Designing an antibody against a Clostridium acetyltransferase

The target is a GNAT family N-acetyltransferase from Clostridium, possibly a single domain of it: MEIEILIRAMEESDLQHVLSLRNIDSNSVVSKNFYKKEVLMNYLKRNPKVSSVACTVEGKIIGFLLCGHDGIRGFIYHIAVYDKYEIRRISKIMVDRSLSELKKVGINTGFIFTQNSTFDLEEFWHSIGWTVIPDKTSEENI

The starting antibody Fv, numbered sequentially along its heavy (H:) and light (L:) chains, is: VH: QVKLVESGGGVVQPGRSLRLSCEASGFPVSKHAIHWVRQAPGKGLEWVAVINAENDNAYYADSVKGRFTISRDNSKNTVFMQMDSLRAEDTAVYYCHRPIRPEEDLNGYWGQGTLVTVSS VL: DIQMTQSPSTLSASVGDRVTITCRASQSIYKYLAWYQQKAGKAPKLLIYKASNLASGVPSRFSGSGSETDFTLTISSLQPDDVATYYCQQLLELPLTFGQGTKVEIK

Here is the predicted structure of the unmutated complex.
Amino acid sequence: MEIEILIRAMEESDLQHVLSLRNIDSNSVVSKNFYKKEVLMNYLKRNPKVSSVACTVEGKIIGFLLCGHDGIRGFIYHIAVYDKYEIRRISKIMVDRSLSELKKVGINTGFIFTQNSTFDLEEFWHSIGWTVIPDKTSEENI
Amino acid sequence: QVKLVESGGGVVQPGRSLRLSCEASGFPVSKHAIHWVRQAPGKGLEWVAVINAENDNAYYADSVKGRFTISRDNSKNTVFMQMDSLRAEDTAVYYCHRPIRPEEDLNGYWGQGTLVTVSS
Amino acid sequence: DIQMTQSPSTLSASVGDRVTITCRASQSIYKYLAWYQQKAGKAPKLLIYKASNLASGVPSRFSGSGSETDFTLTISSLQPDDVATYYCQQLLELPLTFGQGTKVEIK
């Protein structure tokens, strides 16, 4: 069943929920230091409006996309959707918003860090100017 | 019967404050997101703010962020919008609005509106 | 923010005419679009939700179509009661922006 969703910019008030909703992989190149509340607060201040939150129309948070840029390239650090039946659809909607916001500030290319997400088709990302970077090391990958 | 009634509008000078009320009947305001939409005289509709049903988190249009604060009092079944540092461009009829929830009924609900005039 | 561009700004037609109003989003809003009717001095009234579904009590001469960025409200046979201003609104992304409106008049 398709749920009705609402998308908006991630705000500092969301960070407690973001930290509680994500899985922290200790082997992640990105996640270990980056997923501290103070670090994320500063990152959002530096990168206003480009990160996305998906919620129900009544306000329950069901996903997020964390991203930013350095003025040249964008960086998508994490995409999480906690509705297992809607992962692909909700992820695409959040990606569309964040890419549009990045485009408004002049960012048309970048890197996406992925950990075997269902939304990590390398060919799709490459076609729109984004490079997929595996964001983990694991014995399983050898 | 679902009904929304706004009150608290009036004429004020720039820089002053007003508090709008949206009293709900026929449903618990705690269970629905409630929006504010405004319309300047002779102009189109502009979304202003929302307060969540899930919690008391609220989100605002950039034009009012930092000046307007939306809140909810469940015991009075009422949503409030505190409007501070009012400007001439805030002059409008203000509507509260409960969006359609198709699983309950096929209607969206609007109050009758309350006029706020900000003039020097 | 998603900009909603509505056209025409004003439309004058005869009773019985087919009337078409368009709304274009600056980026895809999928089917997250509503149409409203507003008569002078009154609050808006919901006509169409999710681009194509009629709200309660809306006459069948009203229909909505479109997806992604391009949307249309159609009145199959204009009636005197349809004199009003019509607005589209995207319901995907905060802020929930409206089109600028289309005023429909009878010749």

Every structure and binding effect described here is a computed prediction, not a measurement.

The first design changes H:His32 to Tyr, and the modelled interface stays about the same. Either ring only grazes the target's Glu58 from CDR-H1. Elsewhere, H:Glu54 loses its backbone hydrogen bond to Glu58 and its contact with the target's Gly59, and L:Asp1 lets go of the target's Lys104, at no evident cost. The starting sequence remains the working design.

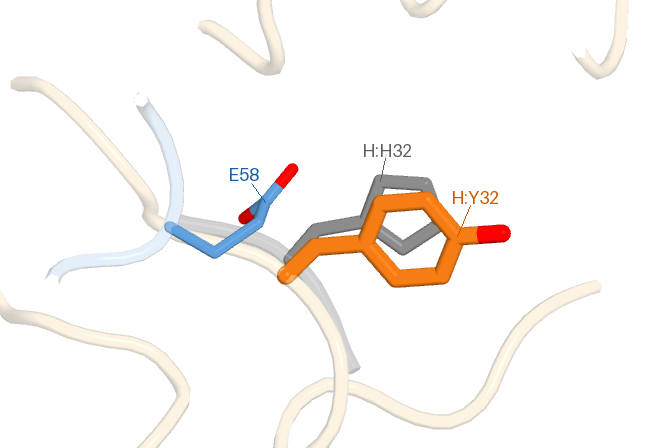
H:His32 to Tyr beside the target's Glu58, with the old side chain in gray, the new one in orange and target residues in blue. Only one of the repeated predictions is pictured each time, with dashes for its possible hydrogen bonds; the discussion ignores those that don't recur across predictions.

The next design combines H:Tyr59 to His, L:Glu93 to Gln and L:Leu94 to Gly. The modelled interface deteriorates sharply, and the antibody cannot be placed reliably. In the working design, H:Tyr59 lies against the target's Arg8 and Glu11, L:Glu93 forms a salt bridge with its Arg97, and L:Leu94 covers its Leu6 and Arg8. Losing a charge pair and a hydrophobic side chain could both hurt, but the effects cannot be separated.

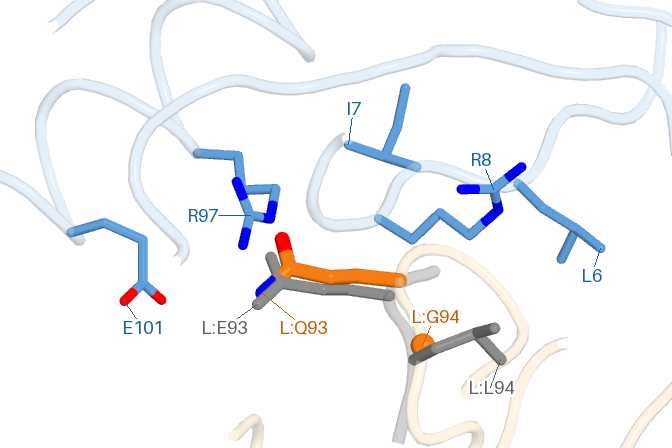
L:Glu93 to Gln and L:Leu94 to Gly, with the target's Leu6, Ile7, Arg8, Arg97 and Glu101.

With H:Tyr59 to Glu alone, the modelled interface deteriorates severely, leaving no trustworthy pose. The tyrosine hydrogen-bonds to the target's Arg8 and rests on both Arg8 and Glu11. Glutamate might seem a natural partner for arginine, but it probably gives up too much packing surface while bringing a negative charge close to Glu11.

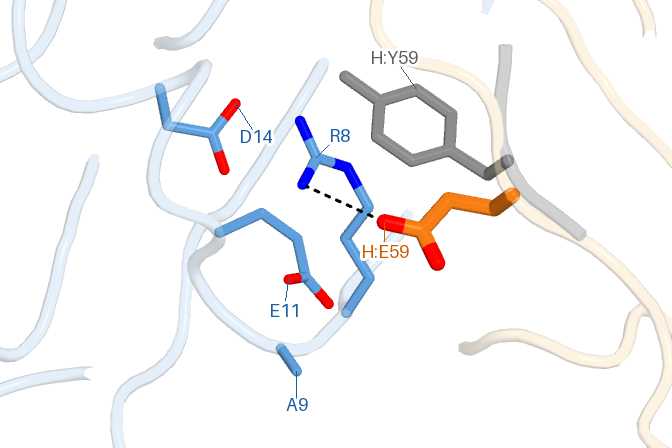
H:Tyr59 to Glu, with the target's Arg8, Ala9, Glu11 and Asp14.

Changing L:Tyr32 to Arg makes little difference to the modelled interface. The tyrosine in CDR-L1 hydrogen-bonds to the target's Arg89, whereas the arginine lies along the target's Glu4 and bonds to the backbone of its Ile5. One polar contact seems to substitute for another, and the working design keeps tyrosine.

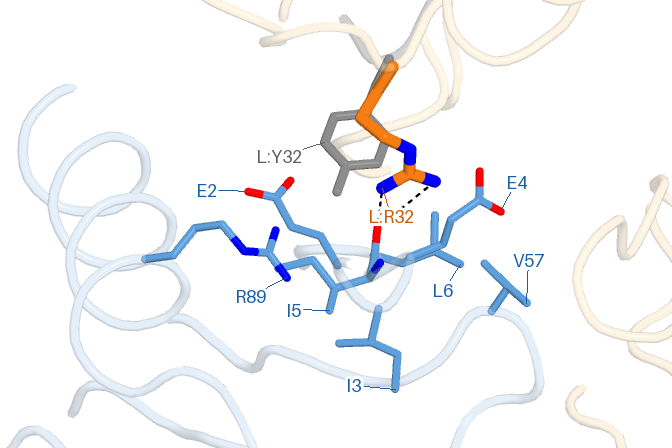
L:Tyr32 to Arg, with the target's Glu4, Ile5, Arg89 and nearby residues.

When L:Leu94 goes to Met, the modelled interface deteriorates. This CDR-L3 residue keeps its backbone hydrogen bond to the target's Ile7 and its contact with Arg8, but no longer reaches the target's Leu6, which L:Leu96 now touches. Branched leucine may fit the surface of this strand better than slender, flexible methionine. The mutation is dropped.

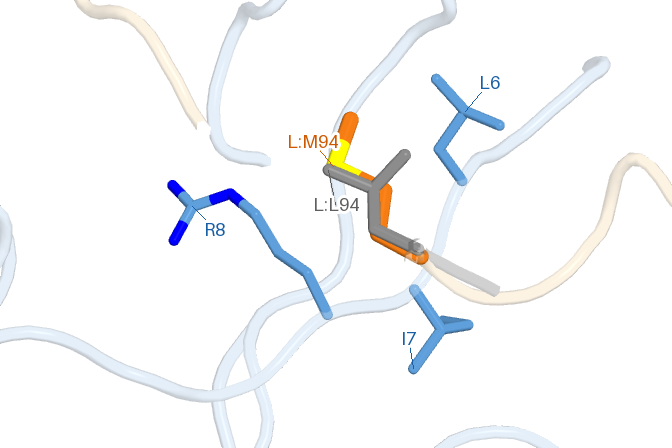
L:Leu94 to Met, with the target's Leu6, Ile7 and Arg8.

H:Ala33 to Gly makes the modelled interface deteriorate badly. The alanine's backbone hydrogen-bonds to the target's Glu58, while glycine only skims its Val57. In addition, L:Leu94 slips off the target's Leu6, and H:Glu103 comes near the like-charged Glu4 of the target. Glycine could make the same backbone bond, so the likelier problem is that removing the methyl group loosens CDR-H1 and shifts the fit.

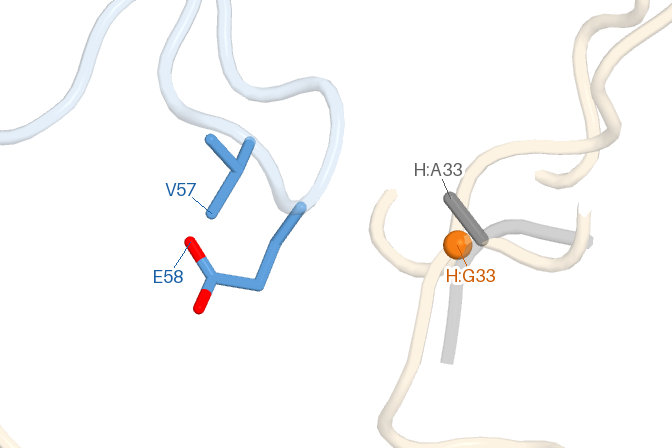
H:Ala33 to Gly, with the target's Val57 and Glu58.

After L:Leu92 to Phe, the modelled interface deteriorates so far that no dependable pose emerges. The leucine nestles against the target's Ile7, on a strand, and Ile93, on a helix, while its backbone hydrogen-bonds to that of Ile7. Phenylalanine is also hydrophobic, but its rigid ring is probably the wrong shape for this space.

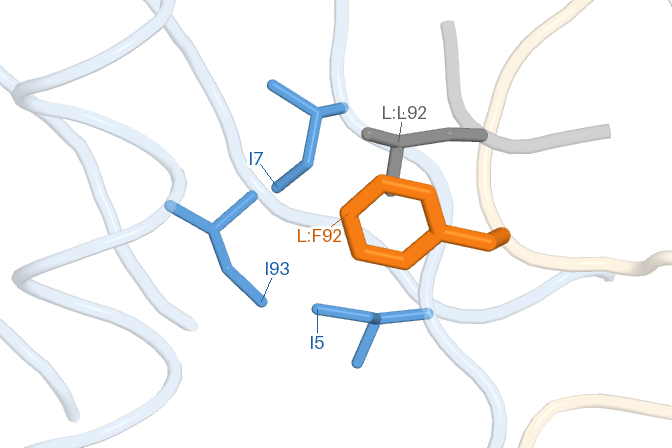
L:Leu92 to Phe, with the target's Ile5, Ile7 and Ile93.

Another design brings together H:Tyr59 to Gly, L:Tyr30 to Glu and L:Leu94 to Tyr. The modelled interface deteriorates steeply, and the binding orientation becomes uncertain. Glycine removes the ring that covers the target's Arg8, and tyrosine adds bulk beside its Leu6. L:Tyr30 normally touches the target's Ile93 and hydrogen-bonds to its Asp96, which a glutamate could repel. Any of these may contribute, and none is kept.

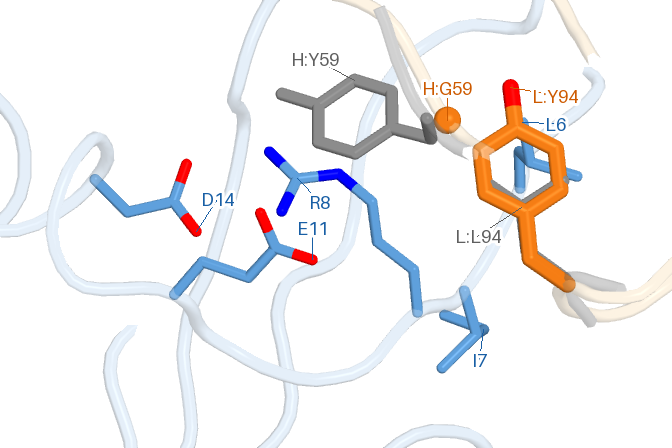
L:Leu94 to Tyr and H:Tyr59 to Gly, laid onto the earlier design's pose, with the target's Leu6, Ile7, Arg8, Glu11 and Asp14.

With H:Pro102 to Trp, the modelled interface improves. The proline in CDR-H3 has no consistent contact with the target, but tryptophan lies against the target's Glu4 and hydrogen-bonds to it through both backbone and side chain. Unlike proline, it offers a backbone NH, a ring NH and a broad face, which plausibly explains the gain. L:Lys50 gives up its salt bridge to Glu4, and L:Tyr32 moves from the target's Arg89 to the backbone of its Ile5. This becomes the working design.

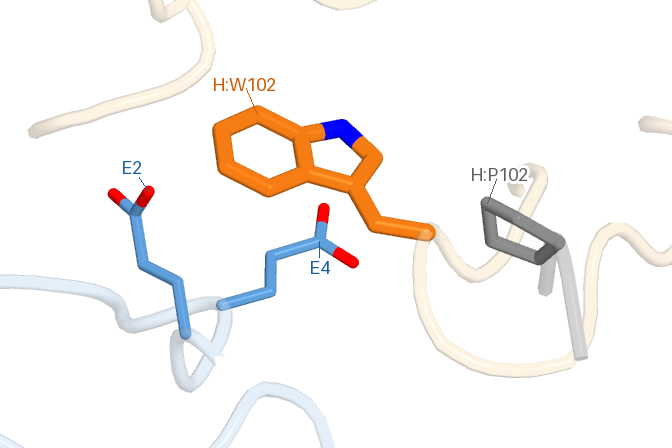
H:Pro102 to Trp, with the old binder laid onto the new pose, beside the target's Glu2 and Glu4.

L:Leu91 to Phe leaves the modelled interface essentially level. Both side chains make only glancing contact with the target's Ile5 and Leu6. Around them, H:Trp102 and L:Tyr32 reach the target's Glu2, L:Tyr32 trades its Ile5 contacts for Arg89, and L:Leu92 loses its packing against the target's Ile7. These shifts appear to cancel, and the mutation is not adopted.

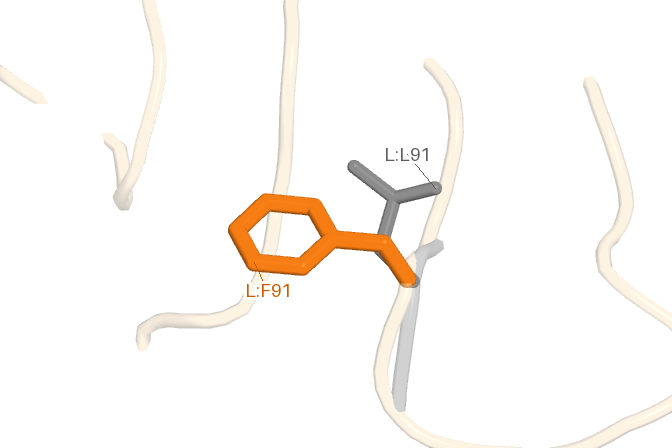
A close view of L:Leu91 to Phe, with no target residue near enough to be drawn.

The next design makes H:Asn52 to Trp, L:Leu91 to Thr and L:Glu93 to Val, and the modelled interface improves. In CDR-H2, asparagine touches only the target's Gly59, whereas tryptophan spreads across Leu6, Cys55, Glu58 and Gly59. L:Thr91 stays peripheral. L:Val93 still rests on the target's Arg97, giving up the salt bridge but also removing a negative charge near its Glu101.

Nearby, H:Tyr59 switches its hydrogen bond from the target's Arg8 to the Ala9 backbone. L:Tyr32 gains a bond to the target's Ile3 backbone, L:Leu92 reaches its Ile5, and L:Leu94 leaves its Leu6. The broad tryptophan contact is an attractive explanation, but no mutation is tested alone. All three enter the working design.

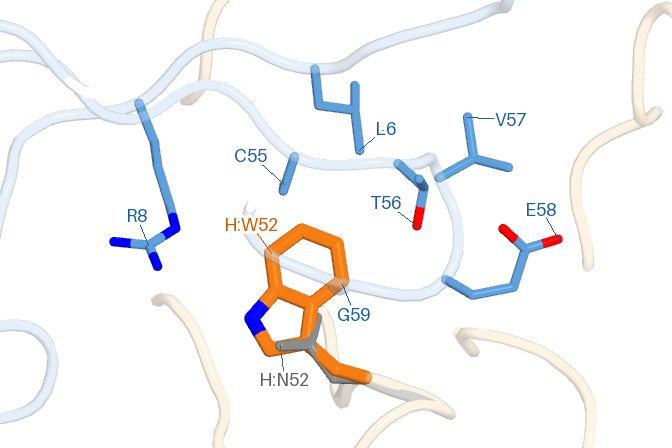
H:Asn52 to Trp, with the target's Leu6, Arg8 and the stretch from Cys55 to Gly59.

Combining H:Tyr59 to Phe, L:Leu92 to Trp and L:Leu94 to Ile makes the modelled interface deteriorate markedly. H:Phe59 lacks the hydroxyl that bonds to the target's Ala9, while L:Ile94 keeps the leucine's contacts. L:Trp92 holds the target's Ile7 and Ile93 but loses Ile5, and L:Tyr32 comes away from the target's Ile3 and Ile5 toward Glu2. Given the earlier phenylalanine result, the ring at L:92 is a reasonable suspect, though unproven.

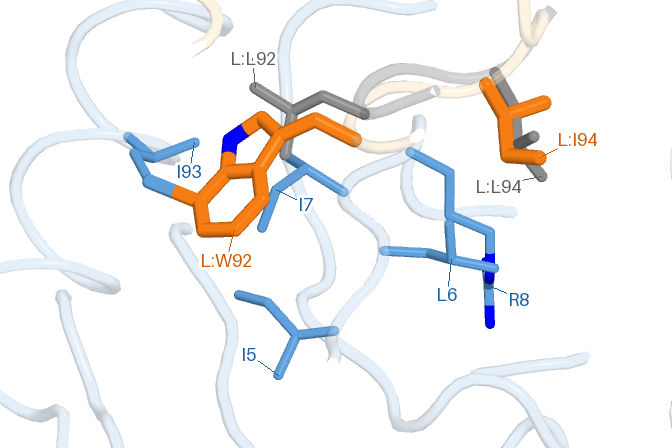
L:Leu92 to Trp and L:Leu94 to Ile, with the target's Ile5 to Arg8 and Ile93.

H:Tyr59 to Leu has no appreciable effect on the modelled interface. Leucine still leans on the target's Arg8 but loses the Glu11 contact and the Ala9 hydrogen bond. That bond therefore looks dispensable, and an uncharged side chain covering Arg8 may be enough. Tyrosine stays in the working design.

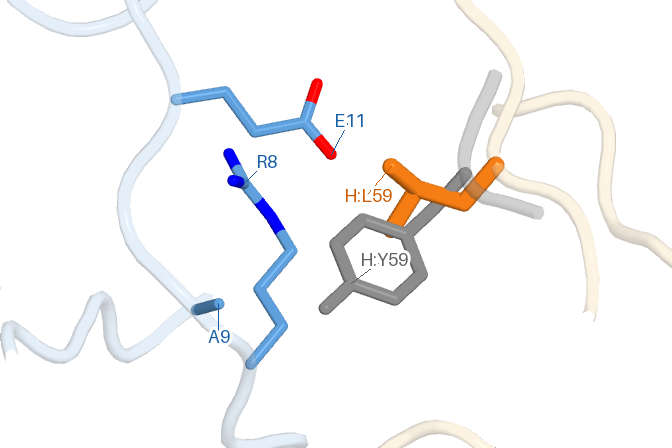
H:Tyr59 to Leu, with the target's Arg8, Ala9 and Glu11.

With L:Tyr30 to Val, L:Leu92 to Phe and L:Leu96 to Val, the modelled interface deteriorates heavily and no credible complex is predicted. Valine cannot reproduce the bond from L:Tyr30 to the target's Asp96, and L:Leu96 has only a faint contact with the target's Leu6 to lose. Phenylalanine at L:92 was damaging by itself earlier, so it may be sufficient to explain this result.

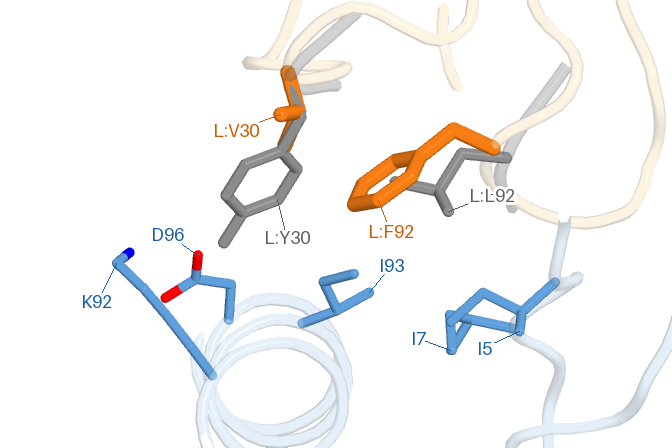
L:Leu92 to Phe and L:Tyr30 to Val, with the target's Ile5, Ile7, Lys92, Ile93 and Asp96.

A heavy-chain design carries H:Ala33 to Val, H:Trp52 to Arg and H:Glu54 to Lys. Here the modelled interface deteriorates drastically, with no well-defined pose. H:Ala33 by now only brushes the target's Val57 and Glu58, but valine could crowd that loop. Arginine replaces the broad ring over the target's Leu6 and Cys55, and lysine puts a positive charge by its Lys60. Which matters most is unresolved.

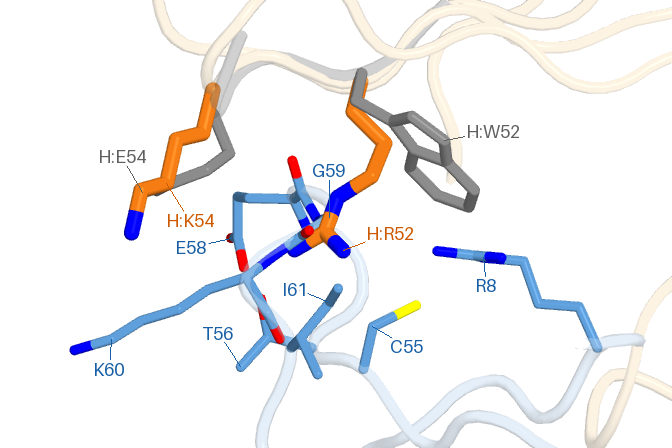
H:Trp52 to Arg and H:Glu54 to Lys, laid onto the earlier design's pose, with the target's Arg8, Cys55, Glu58, Gly59, Lys60 and neighbours.

The modelled interface holds roughly steady under H:Glu54 to Trp, H:Tyr59 to His and L:Tyr30 to Asp. H:Trp54 preserves the backbone bond to the target's Glu58 and the packing on Gly59 and Lys60. H:His59 hydrogen-bonds to the target's Arg8 and Glu11. L:Asp30 leaves the target's Ile93 and Asp96 for a salt bridge with Arg89, though it sits near the acidic Glu2, which now pairs with L:Lys50. Gains and losses seem to balance, and the working design is unchanged.

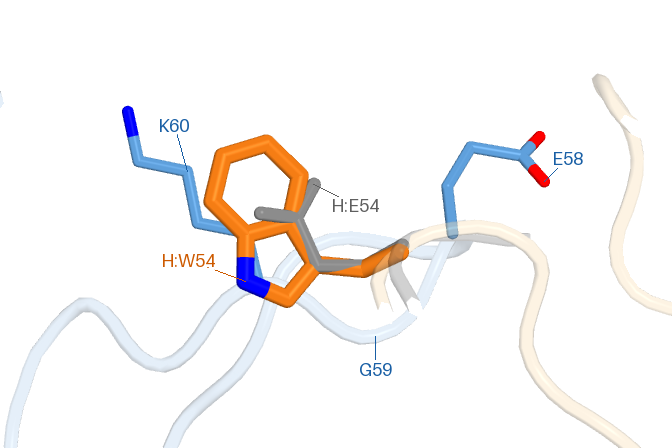
H:Glu54 to Trp, with the target's Glu58, Gly59 and Lys60.

Making H:His32 to Tyr, H:Trp52 to Phe and H:Glu54 to Asp leaves the modelled interface much as it is. H:Tyr32 again only grazes the target's Glu58. H:Phe52 covers nearly the same patch as tryptophan, exchanging the target's Cys55 for Val57, and H:Asp54 keeps the glutamate's contacts. H:Ala53 no longer packs against Glu58, and H:Tyr59 loses its bond to the target's Ala9. A smaller aromatic ring seems adequate at H:52, but these mutations are not carried forward.

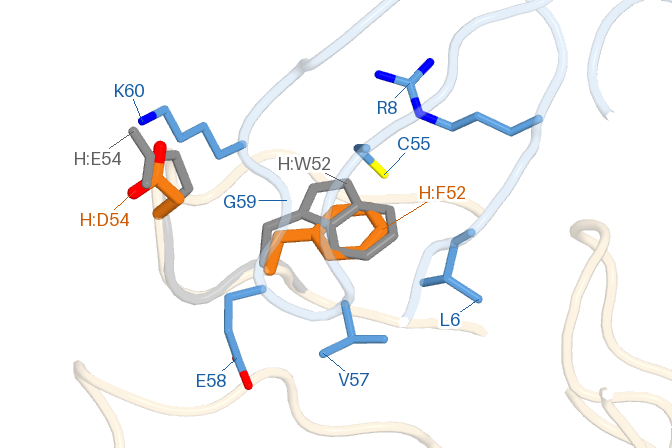
H:Trp52 to Phe and H:Glu54 to Asp, with the target's Leu6, Arg8, Cys55 and Val57 to Lys60.

The best design overall carries H:Asn52 to Trp, H:Pro102 to Trp, L:Leu91 to Thr and L:Glu93 to Val. Its modelled interface improves greatly on the start and is predicted with confidence.

Its sequence is: VH: QVKLVESGGGVVQPGRSLRLSCEASGFPVSKHAIHWVRQAPGKGLEWVAVIWAENDNAYYADSVKGRFTISRDNSKNTVFMQMDSLRAEDTAVYYCHRPIRWEEDLNGYWGQGTLVTVSS VL: DIQMTQSPSTLSASVGDRVTITCRASQSIYKYLAWYQQKAGKAPKLLIYKASNLASGVPSRFSGSGSETDFTLTISSLQPDDVATYYCQQTLVLPLTFGQGTKVEIK

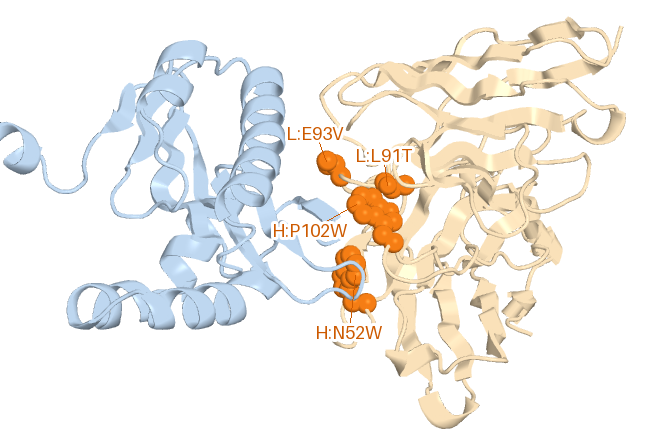
The whole final complex, with the target in pale blue, the antibody in pale orange and the side chains that differ from the start as orange spheres.

The predictions favor a binder that follows the target's N-terminal segment and grips its loop around Glu58. Along that segment, L:Leu92 and L:Leu94 pair their backbones with the target's Ile7, and leucine is the best side chain tried at both. Tryptophan at H:102, engaging the target's Glu4, is the one individually demonstrated gain. H:59 appears to need a sizeable uncharged residue over the target's Arg8, such as tyrosine, leucine or possibly histidine.

At the Glu58 loop, the models favor an aromatic ring at H:52, backbone hydrogen bonds from H:53 and H:54, and alanine at H:33, with H:Arg101 supplying a salt bridge. L:Tyr30 and L:Val93 meet the target's helix, where the salt bridge to Arg97 appears optional. H:32, H:54, L:32 and L:91 each tolerate some change of side chain.

The predictions argue against aromatic bulk at L:92, methionine at L:94, glutamate at H:59 and glycine at H:33. Positive charges at H:52 and H:54 also deserve caution, although they are only tested together and alongside another mutation.